User: How does a small helical protein hold a surface that is mostly greasy, yet carries a positive charge at one edge and a polar loop at another? Nonpolar side chains suit the first part, but the other two ask for something different. The target here is a DUF126 domain-containing protein from Pseudomonadota, and the binder is a 78-residue minibinder.
Target sequence: MMALKSLVEGTASAPVLVLDAPISFWGGIDYLTGLIQDRSHPQNGKSIAGTCLVVSNIRGSGGTPGVLADTLRRGCGPAAIVIGYPDINTMTGIVVANRLYGSVFPMLLATPEQRAALVTGVRAVIDKDGSLALG
Starting binder: MKEEEERDKEYLIKLLEAMKKALKKRIDDSDDEEKYKAYKEMLETAEKMQEEVEKAELSPEVIKALVEAAKKILNALQ

Predicted structure:
Amino acid sequence: MMALKSLVEGTASAPVLVLDAPISFWGGIDYLTGLIQDRSHPQNGKSIAGTCLVVSNIRGSGGTPGVLADTLRRGCGPAAIVIGYPDINTMTGIVVANRLYGSVFPMLLATPEQRAALVTGVRAVIDKDGSLALG
Amino acid sequence: MKEEEERDKEYLIKLLEAMKKALKKRIDDSDDEEKYKAYKEMLETAEKMQEEVEKAELSPEVIKALVEAAKKILNALQ
């Protein structure tokens, strides 16, 4: 059980996917499939759909909030985000999606040590208070 | 109500100004390249967001969502 800082309150139960490099939701993800589409990304071709996505940073653009909100609405995005630094565009997209579509999508802030404890393939269960249980 | 919309918009602008101030401090205090780049991108985003808020007619629902988001972001920067 880890206690992470909650950037956006929500709940999720999903398998962890740890990314080895930052991603961009603008241009780096196929929003119909959730596949990483960046030839320079070490995990190009992997799907983020339905995962507890663990990443150090998300590279953003002004288009990210709308695209992320639509991706979440379609069910093609992650089920949760655990991130190393706050990201304005991502947080805005999640808050908009939760508020407009009634979703309960969580976004958590993790230290490098907390991120290192998260392992791809293990199921993470996230509660509203920012607690994360593996199992 | 138009008065509530104007109050919410003014509050959003104040939150964005506070966010920019906090980001500038984080940029000045950054001790690694990843932090520096992340906070610089956030500052640029906040500046663009404030410009759009000041000139656009936004629905009350969008303004309230943005206020909520800005409050959460500001809390994360403190």
């Amino acid at each position: 059980m880890m206690a992470l800082k909650s950037l956006v309150e929500g709940t999720a139960s999903a398998p962890v996917l740890v990314l080895d490099a930052p991603i961009s939701f603008w241009g780096g993800i196929d929003y119909l499939t959730g596949l990483i589409q960046d030839r320079s990304h070490p995990q190009n071709g992997k799907s983020i759909a339905g995962t507890c996505l663990v990443v150090s940073n998300i590279r953003g653009s002004g288009g990210t909030p709308g695209v992320l909100a639509d991706t979440l609405r379609r069910g093609c995005g992650p089920a949760a985000i655990v991130i190393g630094y706050p990201d304005i565009n991502t947080m805005t997209g999640i808050v908009v999606a939760n508020r407009l579509y009634g979703s309960v999508f969580p976004m958590l802030l993790a230290t490098p040590e907390q991120r290192a404890a998260l392992v791809t393939g293990v199921r993470a269960v996230i509660d509203k208070d920012g607690s994360l249980a593996l199992g | 109500m138009k008065e509530e919309e104007e109050r919410d918009k003014e509050y959003l602008i104040k939150l964005l100004e506070a966010m920019k101030k906090a980001l500038k401090k984080r940029i000045d205090d950054s001790d690694d390249e990843e932090k520096y780049k992340a906070y610089k991108e956030m500052l640029e985003t906040a500046e663009k967001m404030q410009e759009e808020v000041e000139k656009a007619e936004l629905s009350p629902e969008v303004i309230k969502a943005l206020v909520e988001a800005a409050k959460k972001i500001l809390n994360a920067l403190q």

Expert: Structures and verdicts alike are computed here; nothing has been measured. In the starting model, the binder's helix 3 lies along the target's V95, V96 and R99, with E68 forming a salt bridge to R99. Its helix 2 reaches the target's Y85, P86 and I88. Each round tries a replacement on the incumbent, the best design so far.

User: Start with helix 3. What happens with A to V at position 65 together with I to L at position 73?

Expert: The pair ranks lower, so the starting design stays the incumbent. Originally the binder's A65 touches the target's V96, and I73 packs against I88 and M91. With both replacements the model settles on no reliable placement, so there are no new contacts to compare. Both new side chains are nonpolar, so greasiness alone evidently isn't enough, but the round can't say which one does the harm.

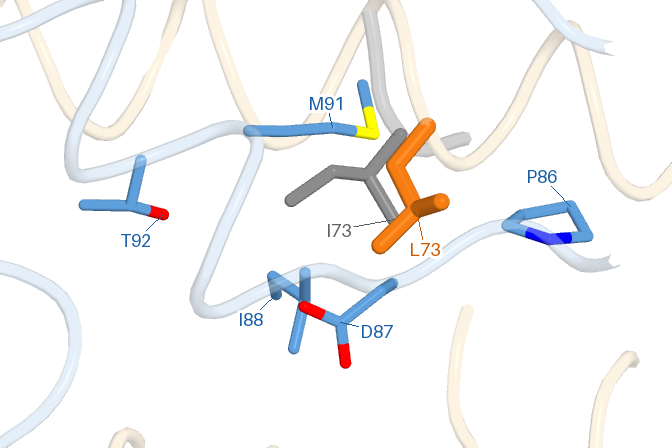
I to L at binder position 73, old side chain gray and new one orange, with the target's P86, D87, I88, M91 and T92 in blue. Dashes in these pictures mark polar contacts in a single prediction; the text goes by what most predictions agree on, which may be fewer bonds.

User: Then take position 65 alone, with A to S. It is a small change in size.

Expert: Predicted binding is weaker, and the incumbent is unchanged. A65 sits against the target's V96, and the serine version again yields no dependable pose. A likely reason is polarity: serine brings a hydroxyl to a spot facing a nonpolar valine.

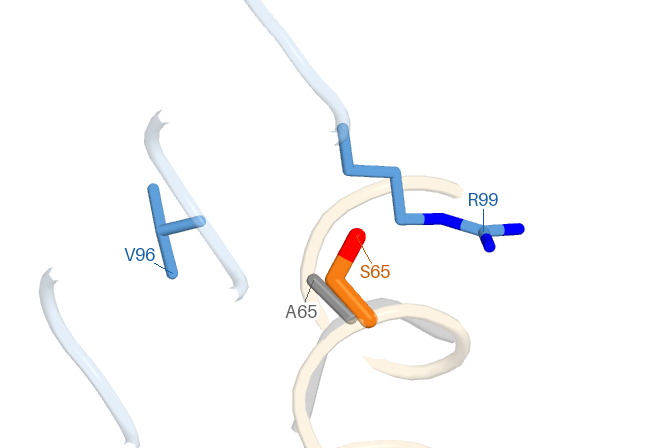
A to S at binder position 65, laid onto the earlier design's pose, beside the target's V96 and R99.

User: Next door on helix 3, what does L to Y at position 66 do?

Expert: The modelled interaction gets far stronger, and Y66 joins the incumbent. The old leucine only grazes the target's T92. The tyrosine packs against P65, I88, N89 and T92, and hydrogen-bonds to N89. Its larger, aromatic side chain with a polar end probably suits this mixed surface better. The binder's M19, M42 and T45 lose their contacts with I88, while E34 gains a salt bridge with the target's R115.

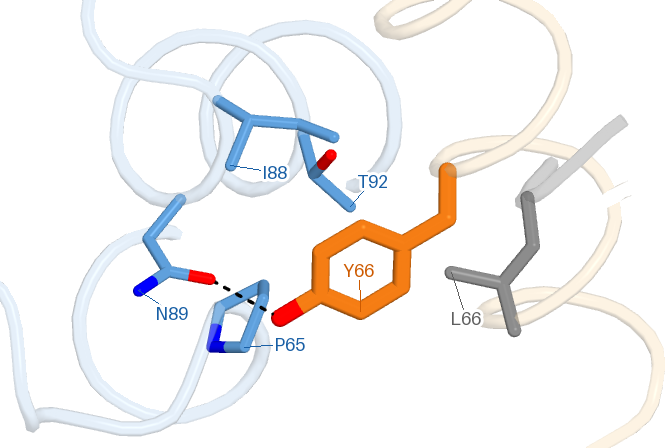
L to Y at binder position 66, with the target's P65, I88, N89 and T92.

User: Over on helix 2, how about Y to E at position 39 with E to K at position 41?

Expert: This pair ranks far lower, so neither replacement is kept. In the incumbent, Y39 packs on the target's Y85; E39 has no lasting contact there. K41 still hydrogen-bonds to the loop's backbone, at I58 instead of G60. Losing an aromatic contact to a charged side chain is a plausible cost, though the two changes aren't separated. Y66 also loses its hydrogen bond to N89.

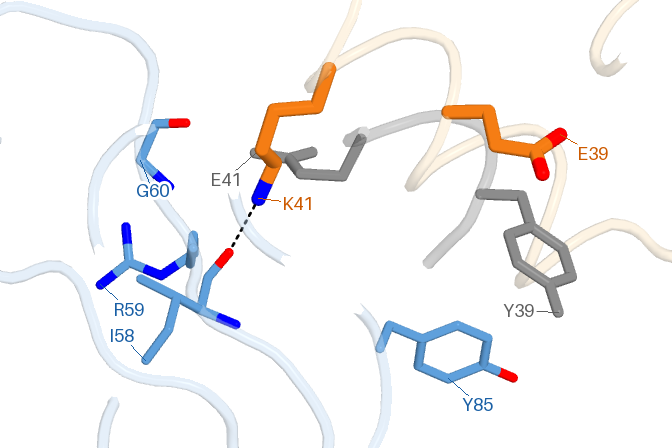
Y to E at position 39 and E to K at position 41 of the binder, near the target's I58, R59, G60 and Y85.

User: Back to helix 3: E to D at position 68 keeps the negative charge. Is that enough?

Expert: No, it is predicted to bind far worse, and E68 stays. That glutamate packs on the target's V95 and pairs with the positive R99. Aspartate gives no trustworthy pose. Since the charge is the same, the shorter side chain is the likely problem: it may not serve both neighbors.

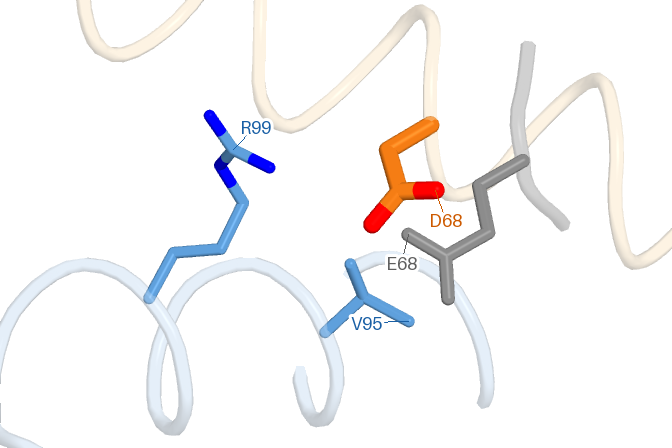
E to D at binder position 68, with the target's V95 and R99.

User: What if position 68 goes from E to Y, alongside K to Y at position 35 on helix 2?

Expert: Predicted binding is far weaker, and the incumbent holds. Y68 still packs on the target's V95 but gives up the salt bridge with R99, as an uncharged side chain must. Y35 keeps the contact with Y85 that K35 had, while the binder's E34 and Y39 lose theirs. The lost charge pairing probably matters, but the round can't divide the blame.

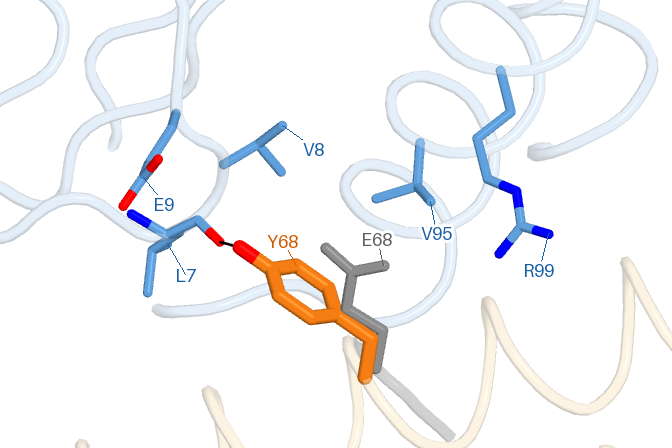
E to Y at binder position 68, shown with the target's L7, V8, E9, V95 and R99.

User: In the middle of helix 2, what about M to Q at position 42?

Expert: The replacement ranks higher, so Q42 joins Y66 in the incumbent. M42 packs on the target's Y85 and P86. Q42 instead hydrogen-bonds to D87 and to the backbone of I88. A polar side chain that can both give and accept hydrogen bonds plausibly suits this loop better than a greasy one. M19 and T45 regain contact with I88, although Y66 loses its hydrogen bond to N89.

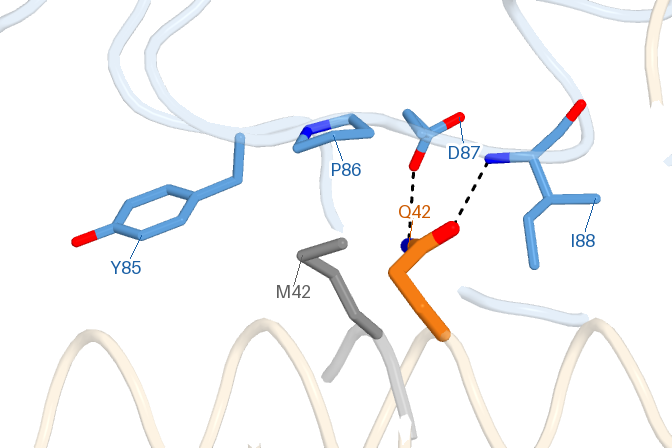
M to Q at binder position 42, facing the target's Y85, P86, D87 and I88.

User: Would a polar side chain also suit position 73 on helix 3, with I to N?

Expert: The modelled interaction gets weaker here, and I73 remains. N73 still touches the target's I88 and M91, as isoleucine does, and even adds a hydrogen bond to T92. The likely cost is placing a polar group against two nonpolar residues. Around it, the binder's T45 and M49 lose contact with I88, and A65 with V95.

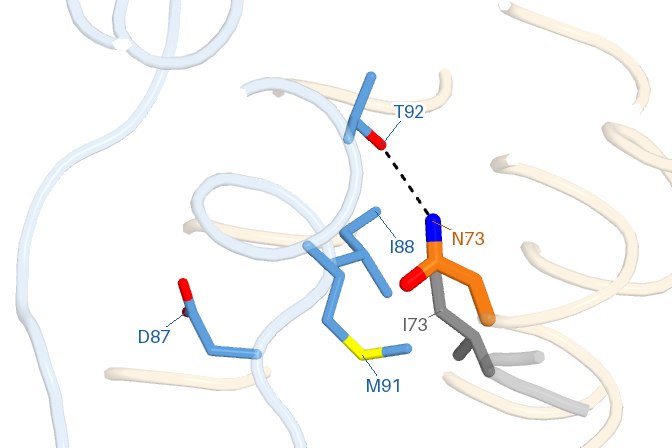
I to N at binder position 73, among the target's D87, I88, M91 and T92.

User: At position 64 on helix 3, does K to R change anything?

Expert: Predicted binding is about the same, so K64 stays. Lysine barely meets the target's R99, and arginine sits close to it with the same positive charge. One like-charged residue replaces another, which probably explains the small effect.

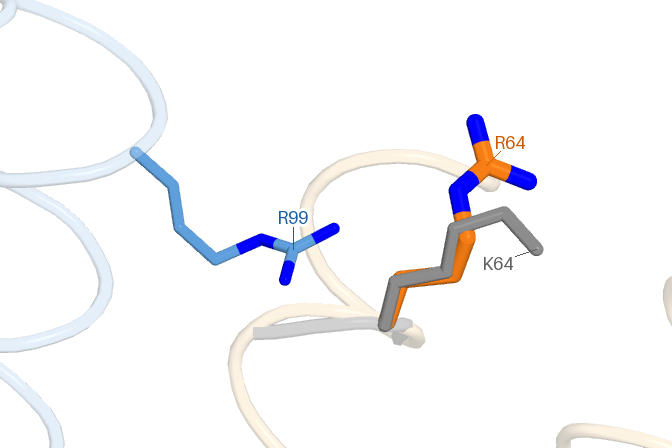
K to R at binder position 64, near the target's R99.

User: And E to L at position 61, near the start of helix 3? That removes a charge.

Expert: The result is practically level with the incumbent, which keeps E61. The glutamate's salt bridge with the target's R99 disappears, but L61 packs on R99 and L100. The new nonpolar contact may offset the lost charge pairing. The whole pose also shifts, and Q42 trades its contacts with D87 for a hydrogen bond to the backbone of P86, so the comparison isn't a clean one.

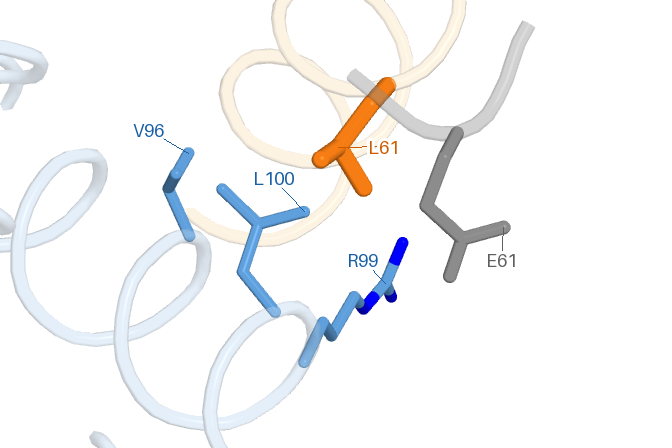
E to L at binder position 61, with the target's V96, R99 and L100.

User: Then reverse the charge at position 64, K to E.

Expert: It ranks no differently to any meaningful degree, and the incumbent is unchanged. Where K64 barely reaches the target's R99, E64 forms a salt bridge with it. A likely reason for the lack of gain is that R99 already has an acidic partner in the binder's E61.

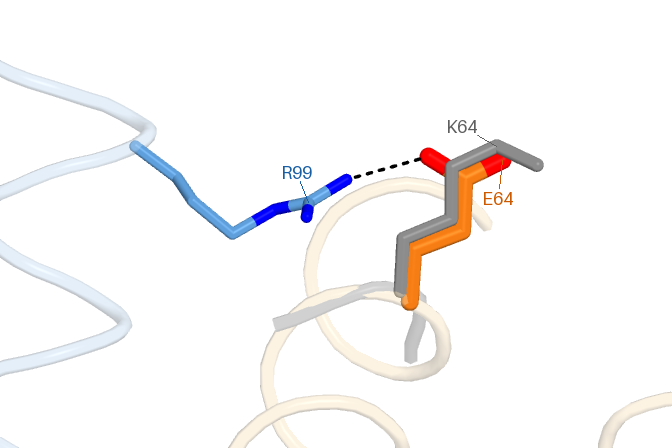
K to E at binder position 64, with the target's R99.

User: On helix 2, consider E to D at position 34 plus E to H at position 41.

Expert: Together they are predicted to bind better, and both join Y66 and Q42 in the incumbent. The contacts don't explain why. E34 packs on and hydrogen-bonds to the target's Y85, while D34 only grazes it. E41 packs on R59 and hydrogen-bonds to the backbone of G60 and S61, whereas H41 just brushes I58 and G60. The one listed gain is E68 packing on R99. Neither replacement can claim the credit alone.

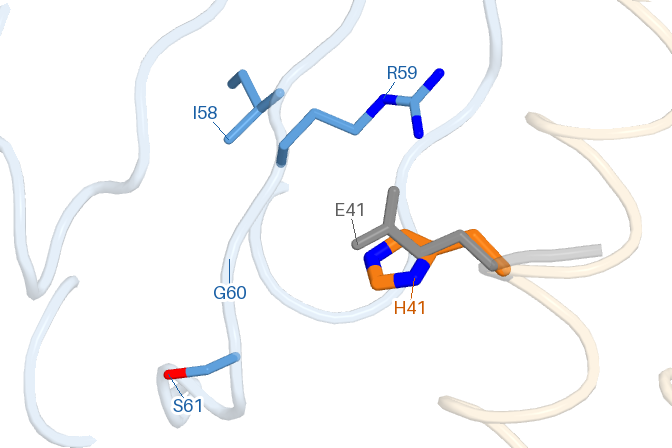
E to H at binder position 41, beside the target's loop residues I58, R59, G60 and S61.

User: Toward the end of helix 3, would K to V at position 72 suit a greasy surface?

Expert: It ranks lower, and K72 is kept. Lysine packs on both V8 and V95 of the target; valine keeps only V95. The shorter side chain probably can't span both, even though its nonpolar character matches them. A76 also loses its contact with P86.

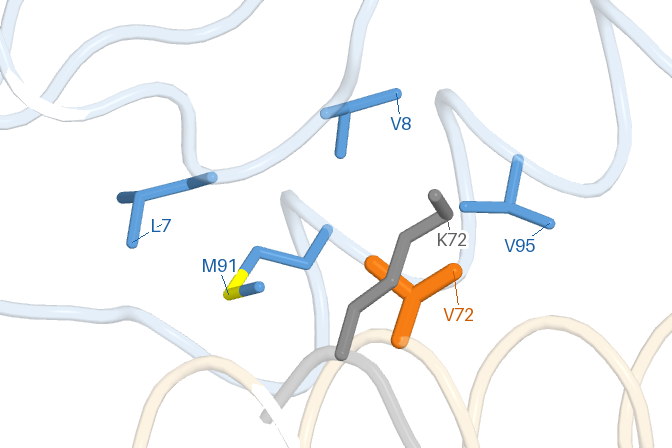
K to V at binder position 72, with the target's L7, V8, M91 and V95.

User: Does K to E at position 64 fare differently on this newer incumbent, paired with S to A at position 59?

Expert: Predicted binding hardly moves, so neither is adopted. S59 lies in the loop before helix 3 and has no steady target contact as either serine or alanine. E64 again makes a salt bridge with the target's R99, while A65 loses its contact with that residue. The small net effect matches the earlier test of E64.

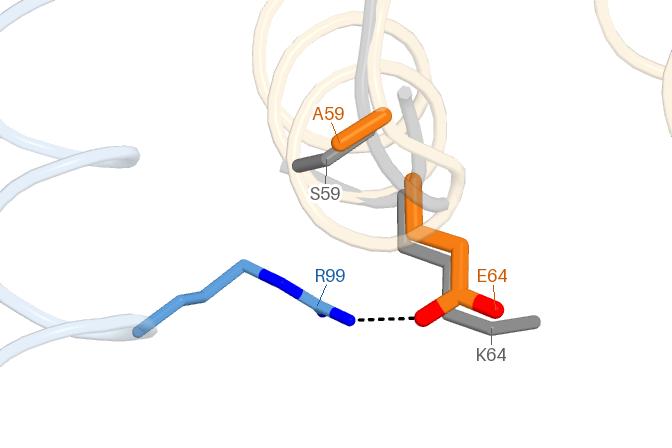
K to E at position 64 and S to A at position 59 of the binder, near the target's R99.

User: What about K to I at position 72, with T to A at position 45 on helix 2?

Expert: The modelled interaction gets far weaker, and the incumbent stands. I72 leaves the target's V8 and V95 for L7 and M91, while A45 only grazes I88, where T45 packs. As with valine, isoleucine loses the V8 contact, so the long lysine again seems the better fit. How much T45 contributes stays open, because both changed at once.

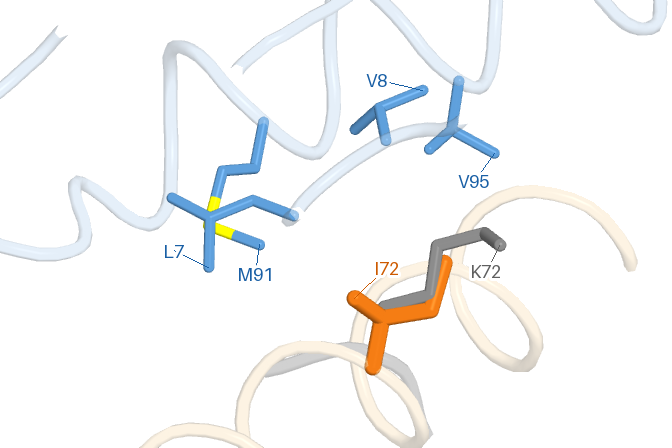
K to I at binder position 72, with the target's L7, V8, M91 and V95.

User: Could a bigger side chain fill more space at position 76, near the end of helix 3, with A to L?

Expert: It is predicted to bind worse, so A76 stays. L76 keeps the alanine's contact with the target's P86 and adds K5 and L7. But the binder's Y39 loses Y85, E68 stops packing on R99, and K72 loses V8. The extra bulk may disturb the fit elsewhere, so the local gain doesn't pay.

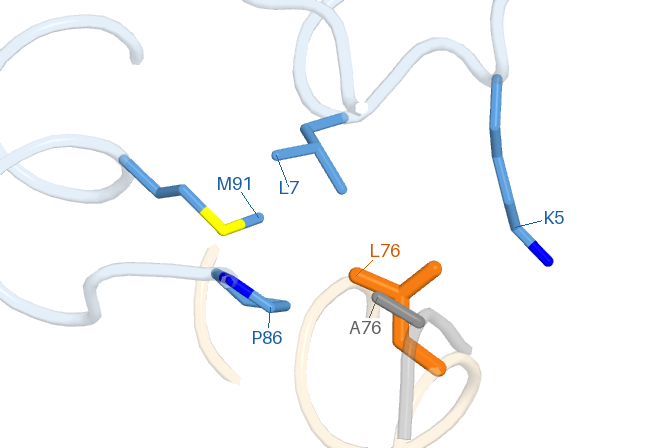
A to L at binder position 76, among the target's K5, L7, P86 and M91.

User: Return to position 66. Does Y to F, which removes only the hydroxyl, keep the benefit?

Expert: No, predicted binding is far weaker, and Y66 stays. Both rings pack on the target's T92 and V96, but phenylalanine loses P65. The hydroxyl probably matters, since it is the only group removed. The contacts don't show how, because Y66 has no listed hydrogen bond to the target in this incumbent.

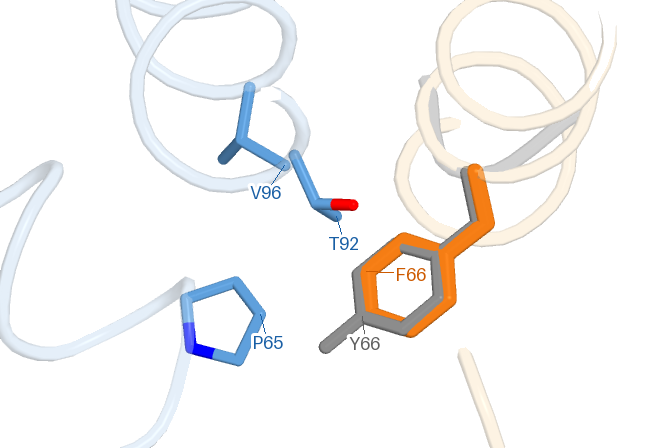
Y to F at binder position 66, with the target's P65, T92 and V96.

User: Which design stands at the end, and how does it compare with the start?

Expert: The best is the incumbent carrying D34, H41, Q42 and Y66. It ranks far higher than the starting design, and its modelled interface is a confident one. Whether it binds in reality is unknown.
Final binder: MKEEEERDKEYLIKLLEAMKKALKKRIDDSDDEDKYKAYKHQLETAEKMQEEVEKAELSPEVIKAYVEAAKKILNALQ

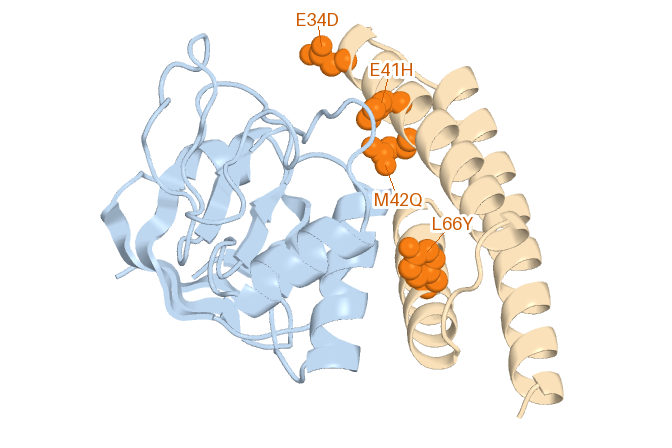
The whole complex, with the target pale blue, the binder pale orange, and the side chains that differ from the start as orange spheres.

User: So what does this target want from a binder?

Expert: The predictions favor a helix 3 matched closely to the surface. Position 66 wants tyrosine: both leucine and phenylalanine rank far lower. Position 68 wants glutamate, long enough to pack on the target's V95 and charged to pair with R99. Position 72 favors lysine, whose length spans V8 and V95. Position 73 favors isoleucine against I88 and M91; asparagine is worse there, and leucine is tested only as part of a losing pair.

Small alanines suit positions 65 and 76. Serine at 65 and leucine at 76 both rank lower, so avoid added polarity at the first and added bulk at the second.

On helix 2, glutamine at 42 suits the polar loop at D87 and I88 better than methionine. Keeping Y39 against Y85 looks sensible, and T45 against I88 may help, but both were changed only in pairs. D34 and H41 are favored together, for reasons the contacts leave unclear.

Around R99, positions 61 and 64 are forgiving, and an extra salt bridge from 64 brings no predicted gain. The broader lesson is to judge a replacement by the whole interface: several add a local contact and still rank lower.